# Mutating a minibinder against a phage tail protein

The target was a phage tail protein from Pseudomonadota.

Target sequence: MADITYSMTLKVDKDNLSNQIQISQITASMAKAGYKSVVYALTTNSTVISTANLSTVGVAFLRNLATSSASTVQIGIEAGGSFVGFATLRGGEPAITRLTSGTEYVAIGASGARLRVDITEG

Starting minibinder sequence: MTPEEFIEYLERLIEEGAGPEDADALEEEARREFANDPEAADAVINFIETLFRIKLPPDAPFIFERVNPDGEPLFTHRYVFDENGKLRRLN

Predicted structure:
């Protein structure tokens, strides 16, 4: 029995473009049981995505909780005091990814933007 | 009522037997209680959606946290389930 299981589907249908990617039963392990869930109130200044109280960093589920797709959240790192973004979540959009242990992740968003981040033990 | 007080109320309901079937009604209650504070409403609803479904062994805590825009925790709650499946807050 897998410790973590999730599935992903991307279906694209626009004019004559049609495609579907479906990956079922993506599995991951946890060295021990543990789970953290945080809702962040974001600003245009960086907010650290906390991994405190986890022994190791596992799979993360992120979701921009805004109802408007125009209210974006950016996920990134700070390198040399500057934000470097690698992902954008529009309102309602989620992401699932394993985070790298030892890396300090940050998020920014428009004032009032809200980001949910759930992280398992690694 | 503060979001922290509402969460304590939810903890008592869970101890009294509330489960996943109660989540929709409690989320509606939270939306009404925090109608003028959508950040608080989102945090409380996240608590409901997660804690009413999560199960953990007794030695594995669930950490629930709300963080202000400056990055400081407004609160951090550590939960476990005992051998009988009852919710306990460690702090």
């Amino acid at each position: 029995m897998a410790d973590i299981t999730y599935s992903m589907t991307l279906k694209v249908d626009k004019d004559n473009l049609s495609n579907q990617i479906q990956i079922s039963q993506i599995t991951a392990s946890m060295a021990k049981a543990g789970y953290k869930s945080v809702v962040y109130a974001l600003t245009t200044n960086s907010t650290v995505i906390s991994t405190a109280n986890l022994s190791t960093v596992g799979v993360a589920f992120l979701r921009n909780l805004a109802t408007s797709s125009a209210s974006t959240v950016q996920i990134g790192i700070e390198a040399g005091g500057s934000f470097v973004g690698f992902a954008t979540l529009r309102g309602g959009e989620p992401a699932i990814t394993r985070l790298t242990s030892g890396t300090e992740y940050v998020a920014i968003g428009a004032s009032g933007a809200r980001l949910r981040v759930d992280i398992t033990e690694g | 009522m503060t979001p922290e007080e509402f969460i304590e109320y939810l903890e008592r309901l869970i101890e009294e037997g509330a489960g996943p079937e109660d989540a929709d009604a409690l989320e509606e209650e939270a939306r009404r209680e925090f109608a003028n504070d959508p950040e608080a409403a989102d945090a409380v609803i996240n608590f409901i959606e997660t804690l009413f479904r999560i199960k953990l062994p007794p030695d594995a805590p669930f950490i629930f946290e709300r963080v202000n825009p400056d990055g400081e925790p407004l609160f951090t709650h550590r939960y476990v389930f005992d051998e009988n499946g009852k919710l306990r807050r460690l702090n």

All structures and binding outcomes described here came from computation, and none was measured in an experiment.

Candidate 1. The mutation N46S shortened a helix 3 residue that hydrogen-bonded to the target's Ser37 and Arg116 and lay against Val39. It was predicted to be neutral, so the starting design remained the baseline. Ser46 still touched Arg116 but made neither hydrogen bond, which suggested that those bonds contributed little overall.

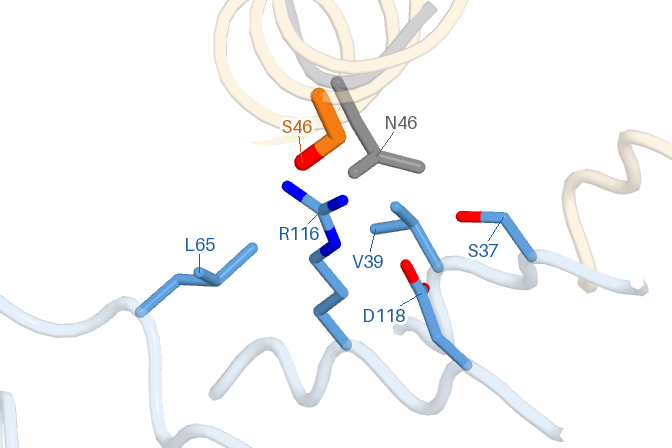
N46S beside target Ser37, Val39 and Arg116, with the old side chain in gray, the new one in orange and the target's residues in blue. In every panel, a dashed line is a polar contact in that particular model; only those that persist from model to model count as bonds in the text.

Candidate 2. N68G removed the side chain of a loop residue that only grazed target Ala41. This design was expected to be a much stronger binder and became the baseline. Gly68 made no more contact than the asparagine had, and binder Pro69 lost touch with target Thr43, so the contacts did not explain the gain. Glycine's backbone freedom may have relieved strain in the loop.

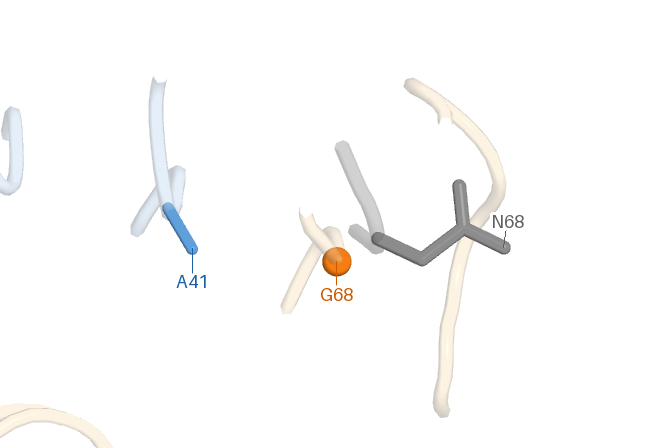
N68G beside target Ala41.

Candidate 3. E39H replaced a helix 3 glutamate that rested against target Ala41 and Arg114, while R66E reversed the charge of a strand 1 residue in light contact with target Val39. The pair ranked lower than the baseline and was dropped. Both new residues kept the contacts of the old ones, leaving the cause unclear and the effects of the two mutations unseparated.

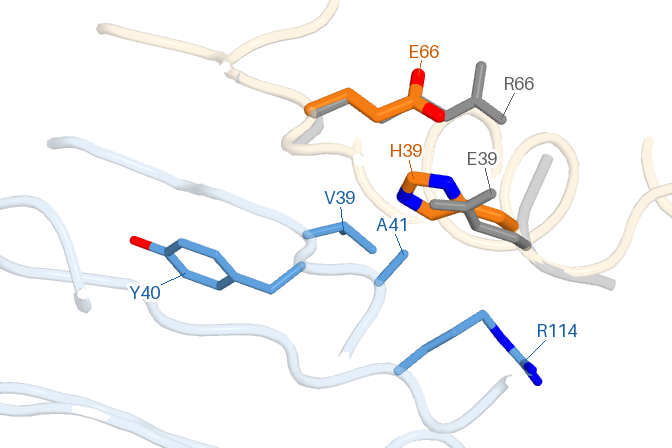
E39H and R66E with target Val39, Tyr40, Ala41 and Arg114.

Candidate 4. R66E was made alone, again replacing the arginine that brushed target Val39. The design was predicted to bind far more weakly and was set aside. It could not be placed reliably on the target, so there were no new contacts to examine. An extra negative charge may have been unfavorable on an already acidic binder. Candidate 3 had fallen less far, hinting that E39H softened the damage.

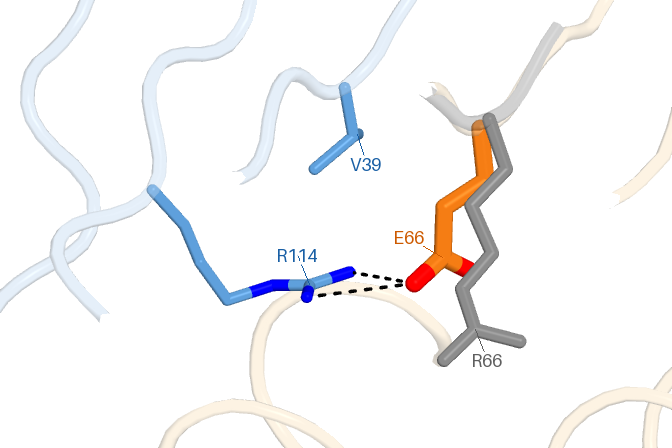
R66E with target Val39 and Arg114.

Candidate 5. F64H exchanged a strand 1 phenylalanine, which lay against target Ser37, for a smaller, more polar ring. The mutation was predicted to be strongly deleterious, and the baseline stood. No dependable bound arrangement emerged. One possibility was that the phenyl ring helped to seat the strand against the target in this design.

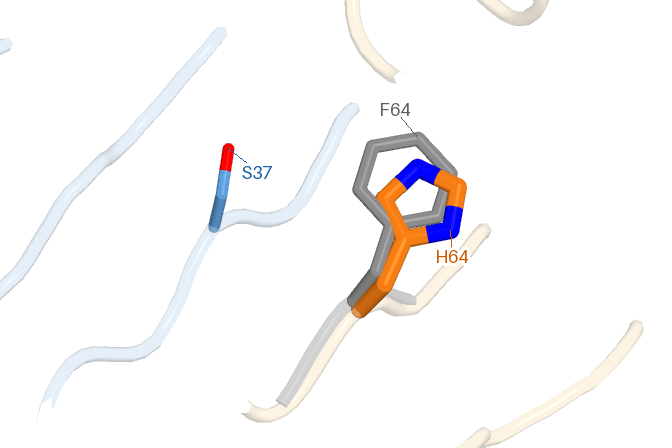
F64H beside target Ser37.

Candidate 6. E39H and F64H were combined, replacing the glutamate next to target Ala41 and Arg114 and the phenylalanine next to target Ser37. This candidate ranked far higher, and both mutations entered the baseline. His39 hydrogen-bonded to the backbone of target Val39 and Ala41 and nestled against those residues, Tyr40 and Arg114. His64 only skimmed Ser37, while binder Asp42 gained contact with target Val39. Since E39H was the sole difference from candidate 5, it accounted for the rescue, probably by anchoring helix 3 to the target's strand. Whether F64H helped once His39 was present remained unknown.

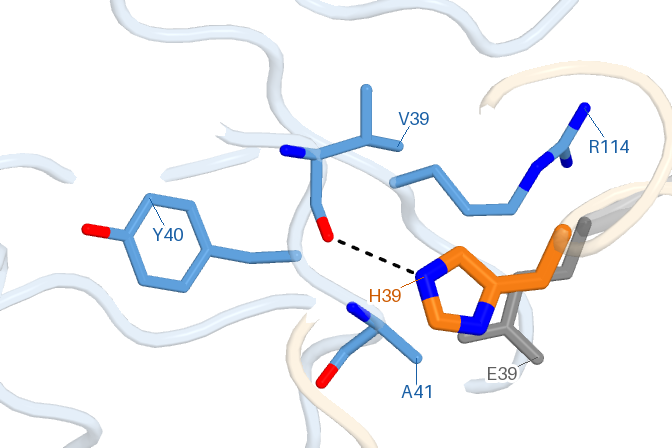
E39H with target Val39, Tyr40, Ala41 and Arg114.

Candidate 7. K55P put proline in place of a loop lysine that had no lasting contact with the target. The result was expected to be a much weaker binder and was discarded. The modelled complex was too uncertain to interpret. Proline restricts the backbone, and it may have distorted the loop leading toward strand 1.

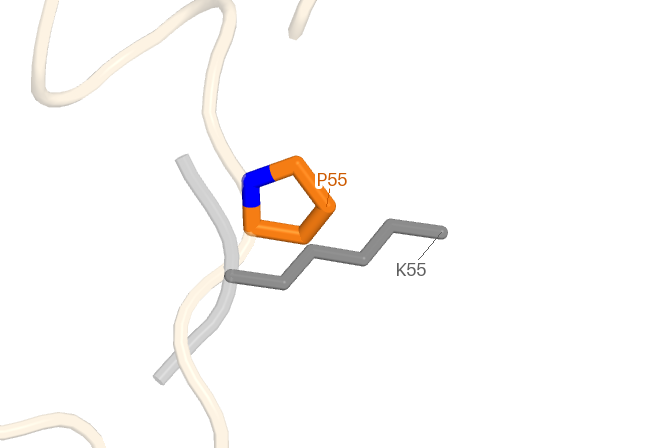
K55P, with no target residue near enough to be drawn.

Candidate 8. F62Y added a hydroxyl to the strand 1 ring lying against target Tyr35 and Ser37, and P69E replaced a loop proline touching target Ala41. Predicted binding was weaker, so neither was kept. Tyr62 retained the ring's contacts and Glu69 reached both Ala41 and Thr43, but binder Asp42 no longer sat snugly against target Val39 and Arg114. That loss may have outweighed the added loop contact, although neither mutation could be singled out.

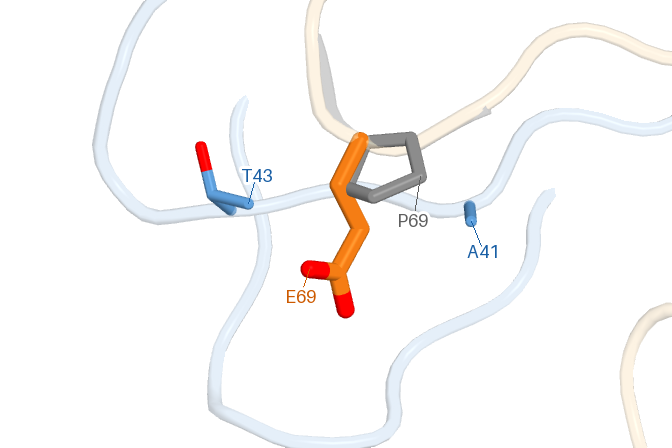
P69E with target Ala41 and Thr43.

Candidate 9. E65F and G68R changed strand 1 and the loop after it. Glu65 had formed a salt bridge with target Lys36, touched Val38 and made backbone hydrogen bonds with Ser37 and Val39, whereas Gly68 scarcely met target Ala41. The candidate ranked far lower and was dropped. No trustworthy binding mode was found. Losing the salt bridge or the flexible glycine could each have been responsible.

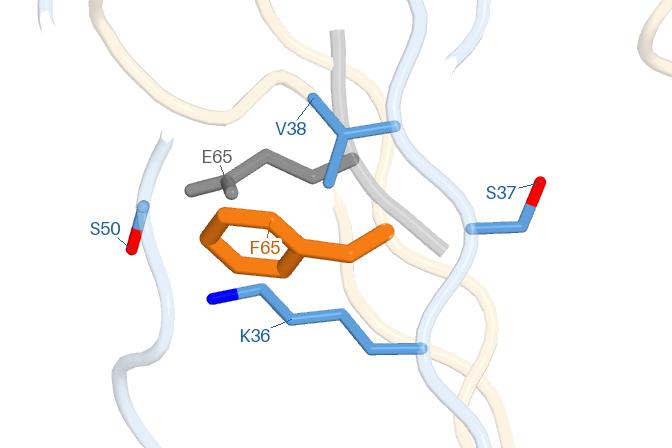
E65F with target Lys36, Ser37, Val38 and Ser50.

Candidate 10. E65W put a bulky ring in place of the glutamate paired with target Lys36. Alongside it, V67A trimmed a strand 1 valine that lay against target Val38 and Tyr40 and shared backbone hydrogen bonds with Val39 and Ala41. Together they were predicted to be highly deleterious, leaving the baseline unchanged. The binder's position became uncertain, perhaps because the strand had lost a charge pair and some hydrophobic support at once.

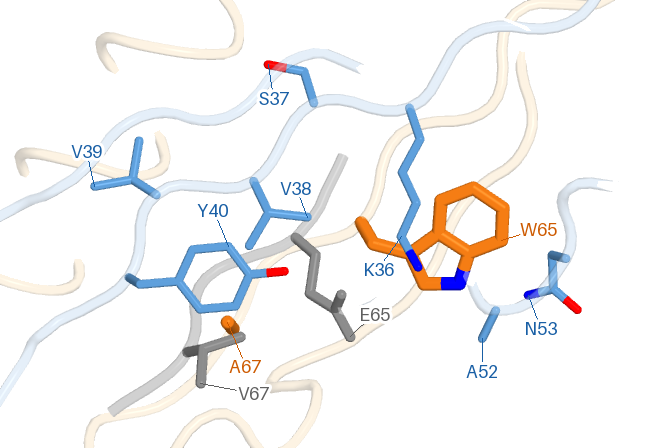
E65W and V67A with the target stretch from Lys36 to Tyr40.

Candidate 11. P38W and T50Y introduced large aromatic residues into helix 3, where Pro38 rested on target Arg114 and Thr50 made glancing contact with target Ser37, Arg116 and Asp118. The design was predicted to bind much more weakly and was not retained. It gave no reliable complex. Either ring might have crowded this polar, charged patch of the target.

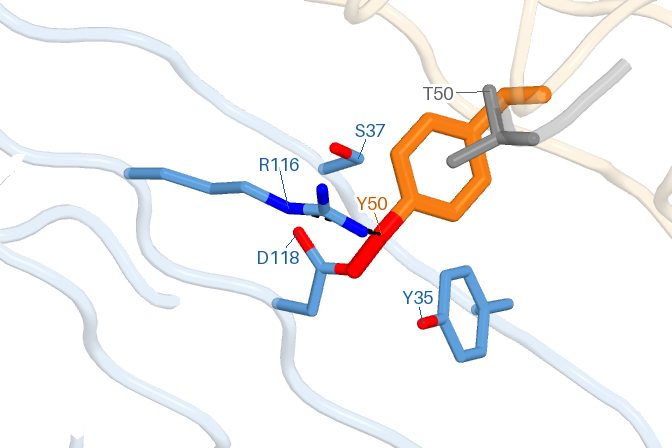
T50Y with target Tyr35, Ser37, Arg116 and Asp118.

Candidate 12. E49H replaced the helix 3 glutamate that formed a salt bridge with target Arg116. It came with I63M, at a strand 1 residue that touched target Lys36 and Asn53 and made backbone hydrogen bonds with Tyr35 and Ser37. This candidate ranked far below the baseline and was set aside. His49 had no steady partner, and Met63 kept only the Ser37 bond and the Asn53 contact. The binder shifted, making new contacts with target Arg63, Thr67 and Arg114, while its His39 lost the hydrogen bonds to the target backbone. Removing either the charge or the strand-favoring branch of isoleucine could have loosened the original fit.

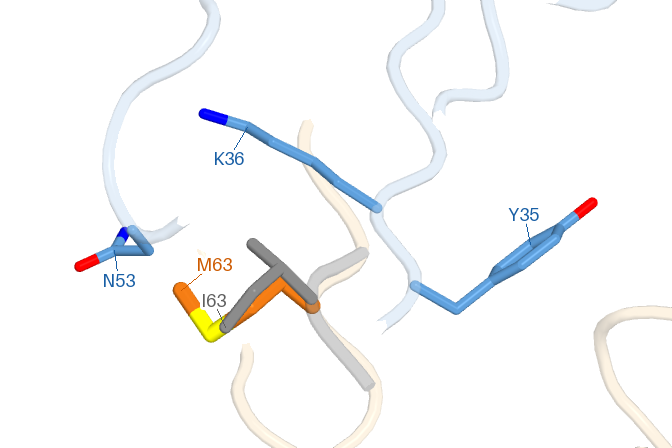
I63M with target Tyr35, Lys36 and Asn53.

Candidate 13. E65Y, made alone, replaced the glutamate that paired with target Lys36 and lay against Val38. A much weaker binder was expected, and the baseline was kept. The design had no well-defined placement on the target. Tyrosine can form the same backbone hydrogen bonds as glutamate, so the missing charge or the added bulk seemed the likelier cause.

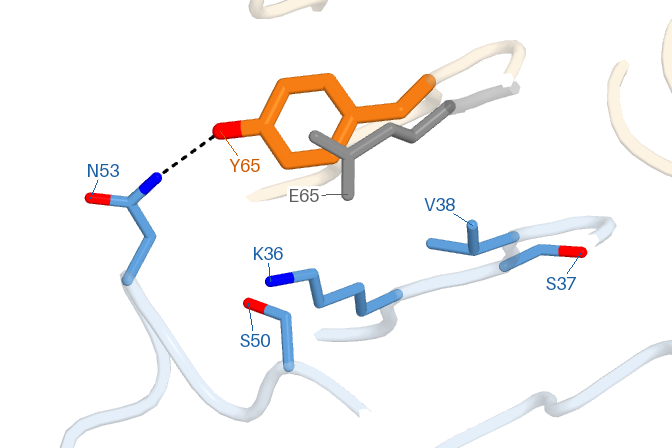
E65Y with target Lys36, Ser37, Val38, Ser50 and Asn53.

Candidate 14. E65H put a smaller, polar ring at the same position opposite target Lys36. It was predicted to be strongly deleterious and was dropped. Again the bound structure was unresolved. Every replacement of Glu65 so far had swapped a carboxylate for a ring, so the results fitted a need for the salt bridge without excluding a need for a slender, flexible side chain.

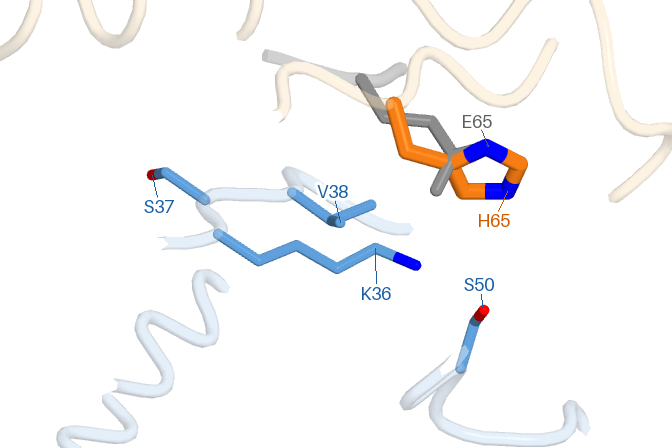
E65H with target Lys36, Ser37, Val38 and Ser50.

Candidate 15. N46T altered the helix 3 asparagine hydrogen-bonded to target Ser37 and Arg116, and V67A shortened the valine lying against target Val38 and Tyr40. The combination ranked far lower and was not carried forward. Thr46 touched target Val39 and Arg116 without hydrogen bonding, while Ala67 kept its backbone bonds and the Tyr40 contact but lost Val38. Binder Asp42 and Phe62 also lost some packing. Because N46S had shed the same hydrogen bonds at no evident cost, the smaller side chain at 67 or threonine's poor fit to a helix seemed more plausible explanations.

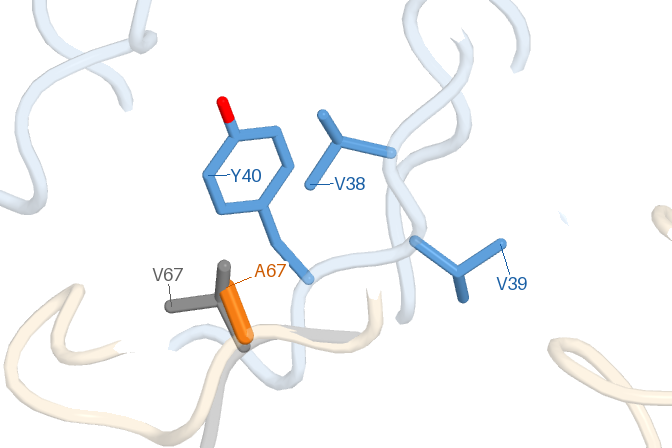
V67A with target Val38, Val39 and Tyr40.

Candidate 16. F62P replaced the strand 1 phenylalanine that leaned on target Tyr35 and Ser37. This design was predicted to bind far more weakly, and the baseline held. Its binding mode could not be established. Proline removed both the aromatic ring and a backbone NH, and it probably disturbed the extended shape needed for pairing with the target's strand.

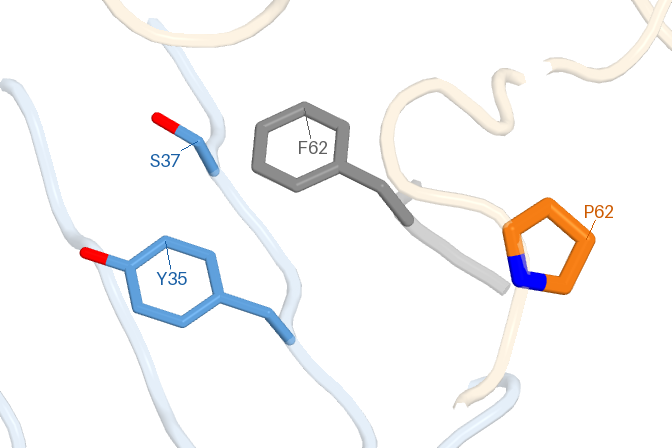
F62P laid onto the earlier design's pose, with target Tyr35 and Ser37.

Candidate 17. P38D replaced the proline resting on target Arg114, and E49F replaced the glutamate paired with target Arg116, in effect moving a negative charge along helix 3. The pair was predicted to be deleterious and was discarded. Asp38 formed a salt bridge with Arg114, but Phe49 found no stable contact. Packing was also lost between binder Asp42 and Arg114, and between binder Pro69 and target Ala41. The new salt bridge apparently did not make up for what was given away.

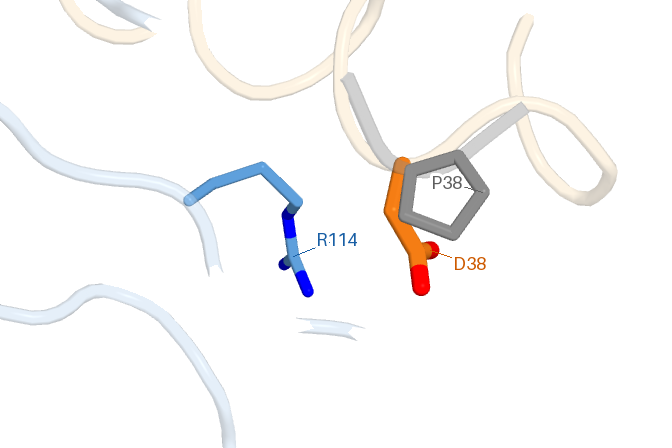
P38D beside target Arg114.

Candidate 18. N46S shortened the asparagine hydrogen-bonded to target Ser37 and Arg116, and P61L replaced a strand 1 proline that only brushed target Gly34 and Tyr35. The design was predicted to bind more tightly and became the baseline. Leu61 made a backbone hydrogen bond with Tyr35, while Ser46 kept only its contact with Arg116. Binder His39, Phe62 and Pro69 lost their packing against target Arg114, Ser37 and Ala41, respectively. Removing proline probably let the strand pairing extend. The earlier neutral result for N46S supported that reading, but it came from a different background, and P61L was never tried alone.

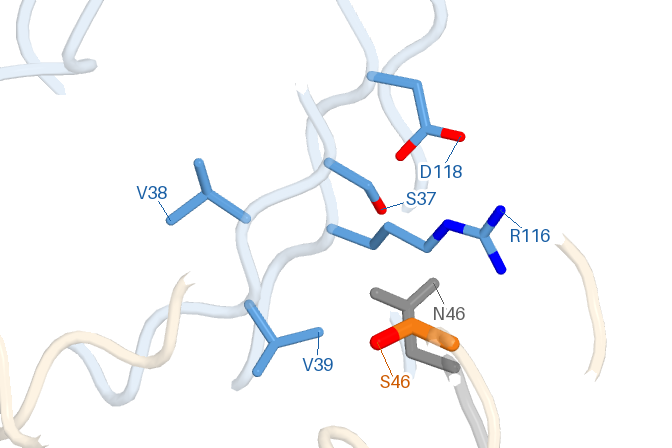
N46S with target Ser37, Val38, Val39, Arg116 and Asp118.

Candidate 19. E49D shortened the acidic partner of target Arg116, and I54L reshaped a loop residue touching target Tyr35. The candidate ranked about level with the baseline, which was retained. Asp49 preserved the salt bridge, Leu54 lost steady contact with the target, and binder Phe62 regained its contact with target Ser37. Charge seemed to matter more than length at position 49, though small opposing effects could have cancelled.

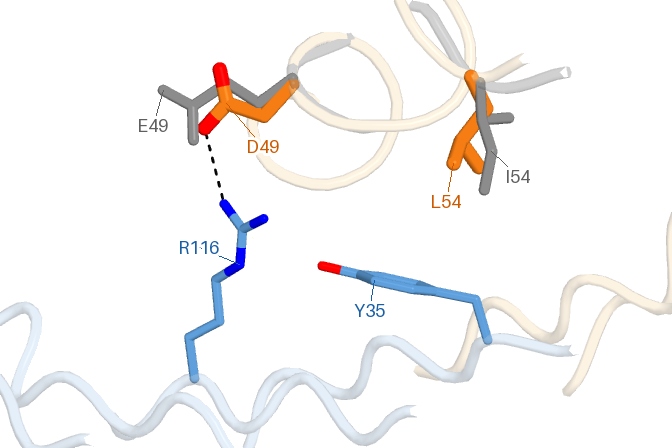
E49D and I54L with target Tyr35 and Arg116.

The best design overall was candidate 18, which carried E39H, N46S, P61L, F64H and N68G and was expected to be a much stronger binder than the starting design.

Final minibinder sequence: MTPEEFIEYLERLIEEGAGPEDADALEEEARREFANDPHAADAVISFIETLFRIKLPPDALFIHERVGPDGEPLFTHRYVFDENGKLRRLN

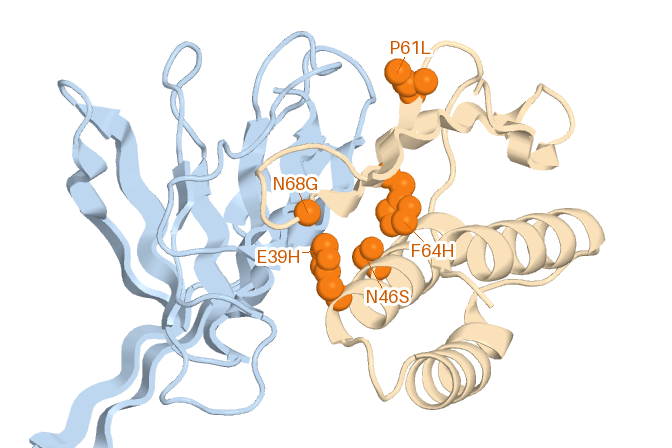
The whole final complex, with the target in pale blue, the binder in pale orange and the side chains that differ from the start as orange spheres.

Against this target, the predictions favored a binder strand that paired with the target's backbone from Tyr35 to Ala41, through binder positions 61, 63, 65 and 67. The preferred side chains matched their neighbors on the target: an aromatic Phe62 against Tyr35, a branched Ile63 against Lys36 and Asn53, an acidic Glu65 opposite Lys36, and a hydrophobic Val67 against Val38 and Tyr40. Glycine was favored at position 68, just past the strand, and leucine probably suited position 61 better than proline did.

On helix 3, the predictions favored histidine at position 39, where it could hydrogen-bond to the backbone of target Val39 and Ala41. The best design also kept acids facing the target's arginines: Asp42, which was never varied, met Arg114, and Glu49 met Arg116, where aspartate appeared to serve as well. A small serine was enough at position 46.

The predictions disfavored rings in place of binder Glu65, proline at 55 or 62, glutamate at 66, and histidine at 64 without His39. Aromatic residues at 38 and 50, loss of the acid at 49, methionine at 63, alanine at 67, arginine at 68, and F62Y with P69E also appeared in lower-ranked designs, but only as parts of double mutations, so their individual costs remained uncertain.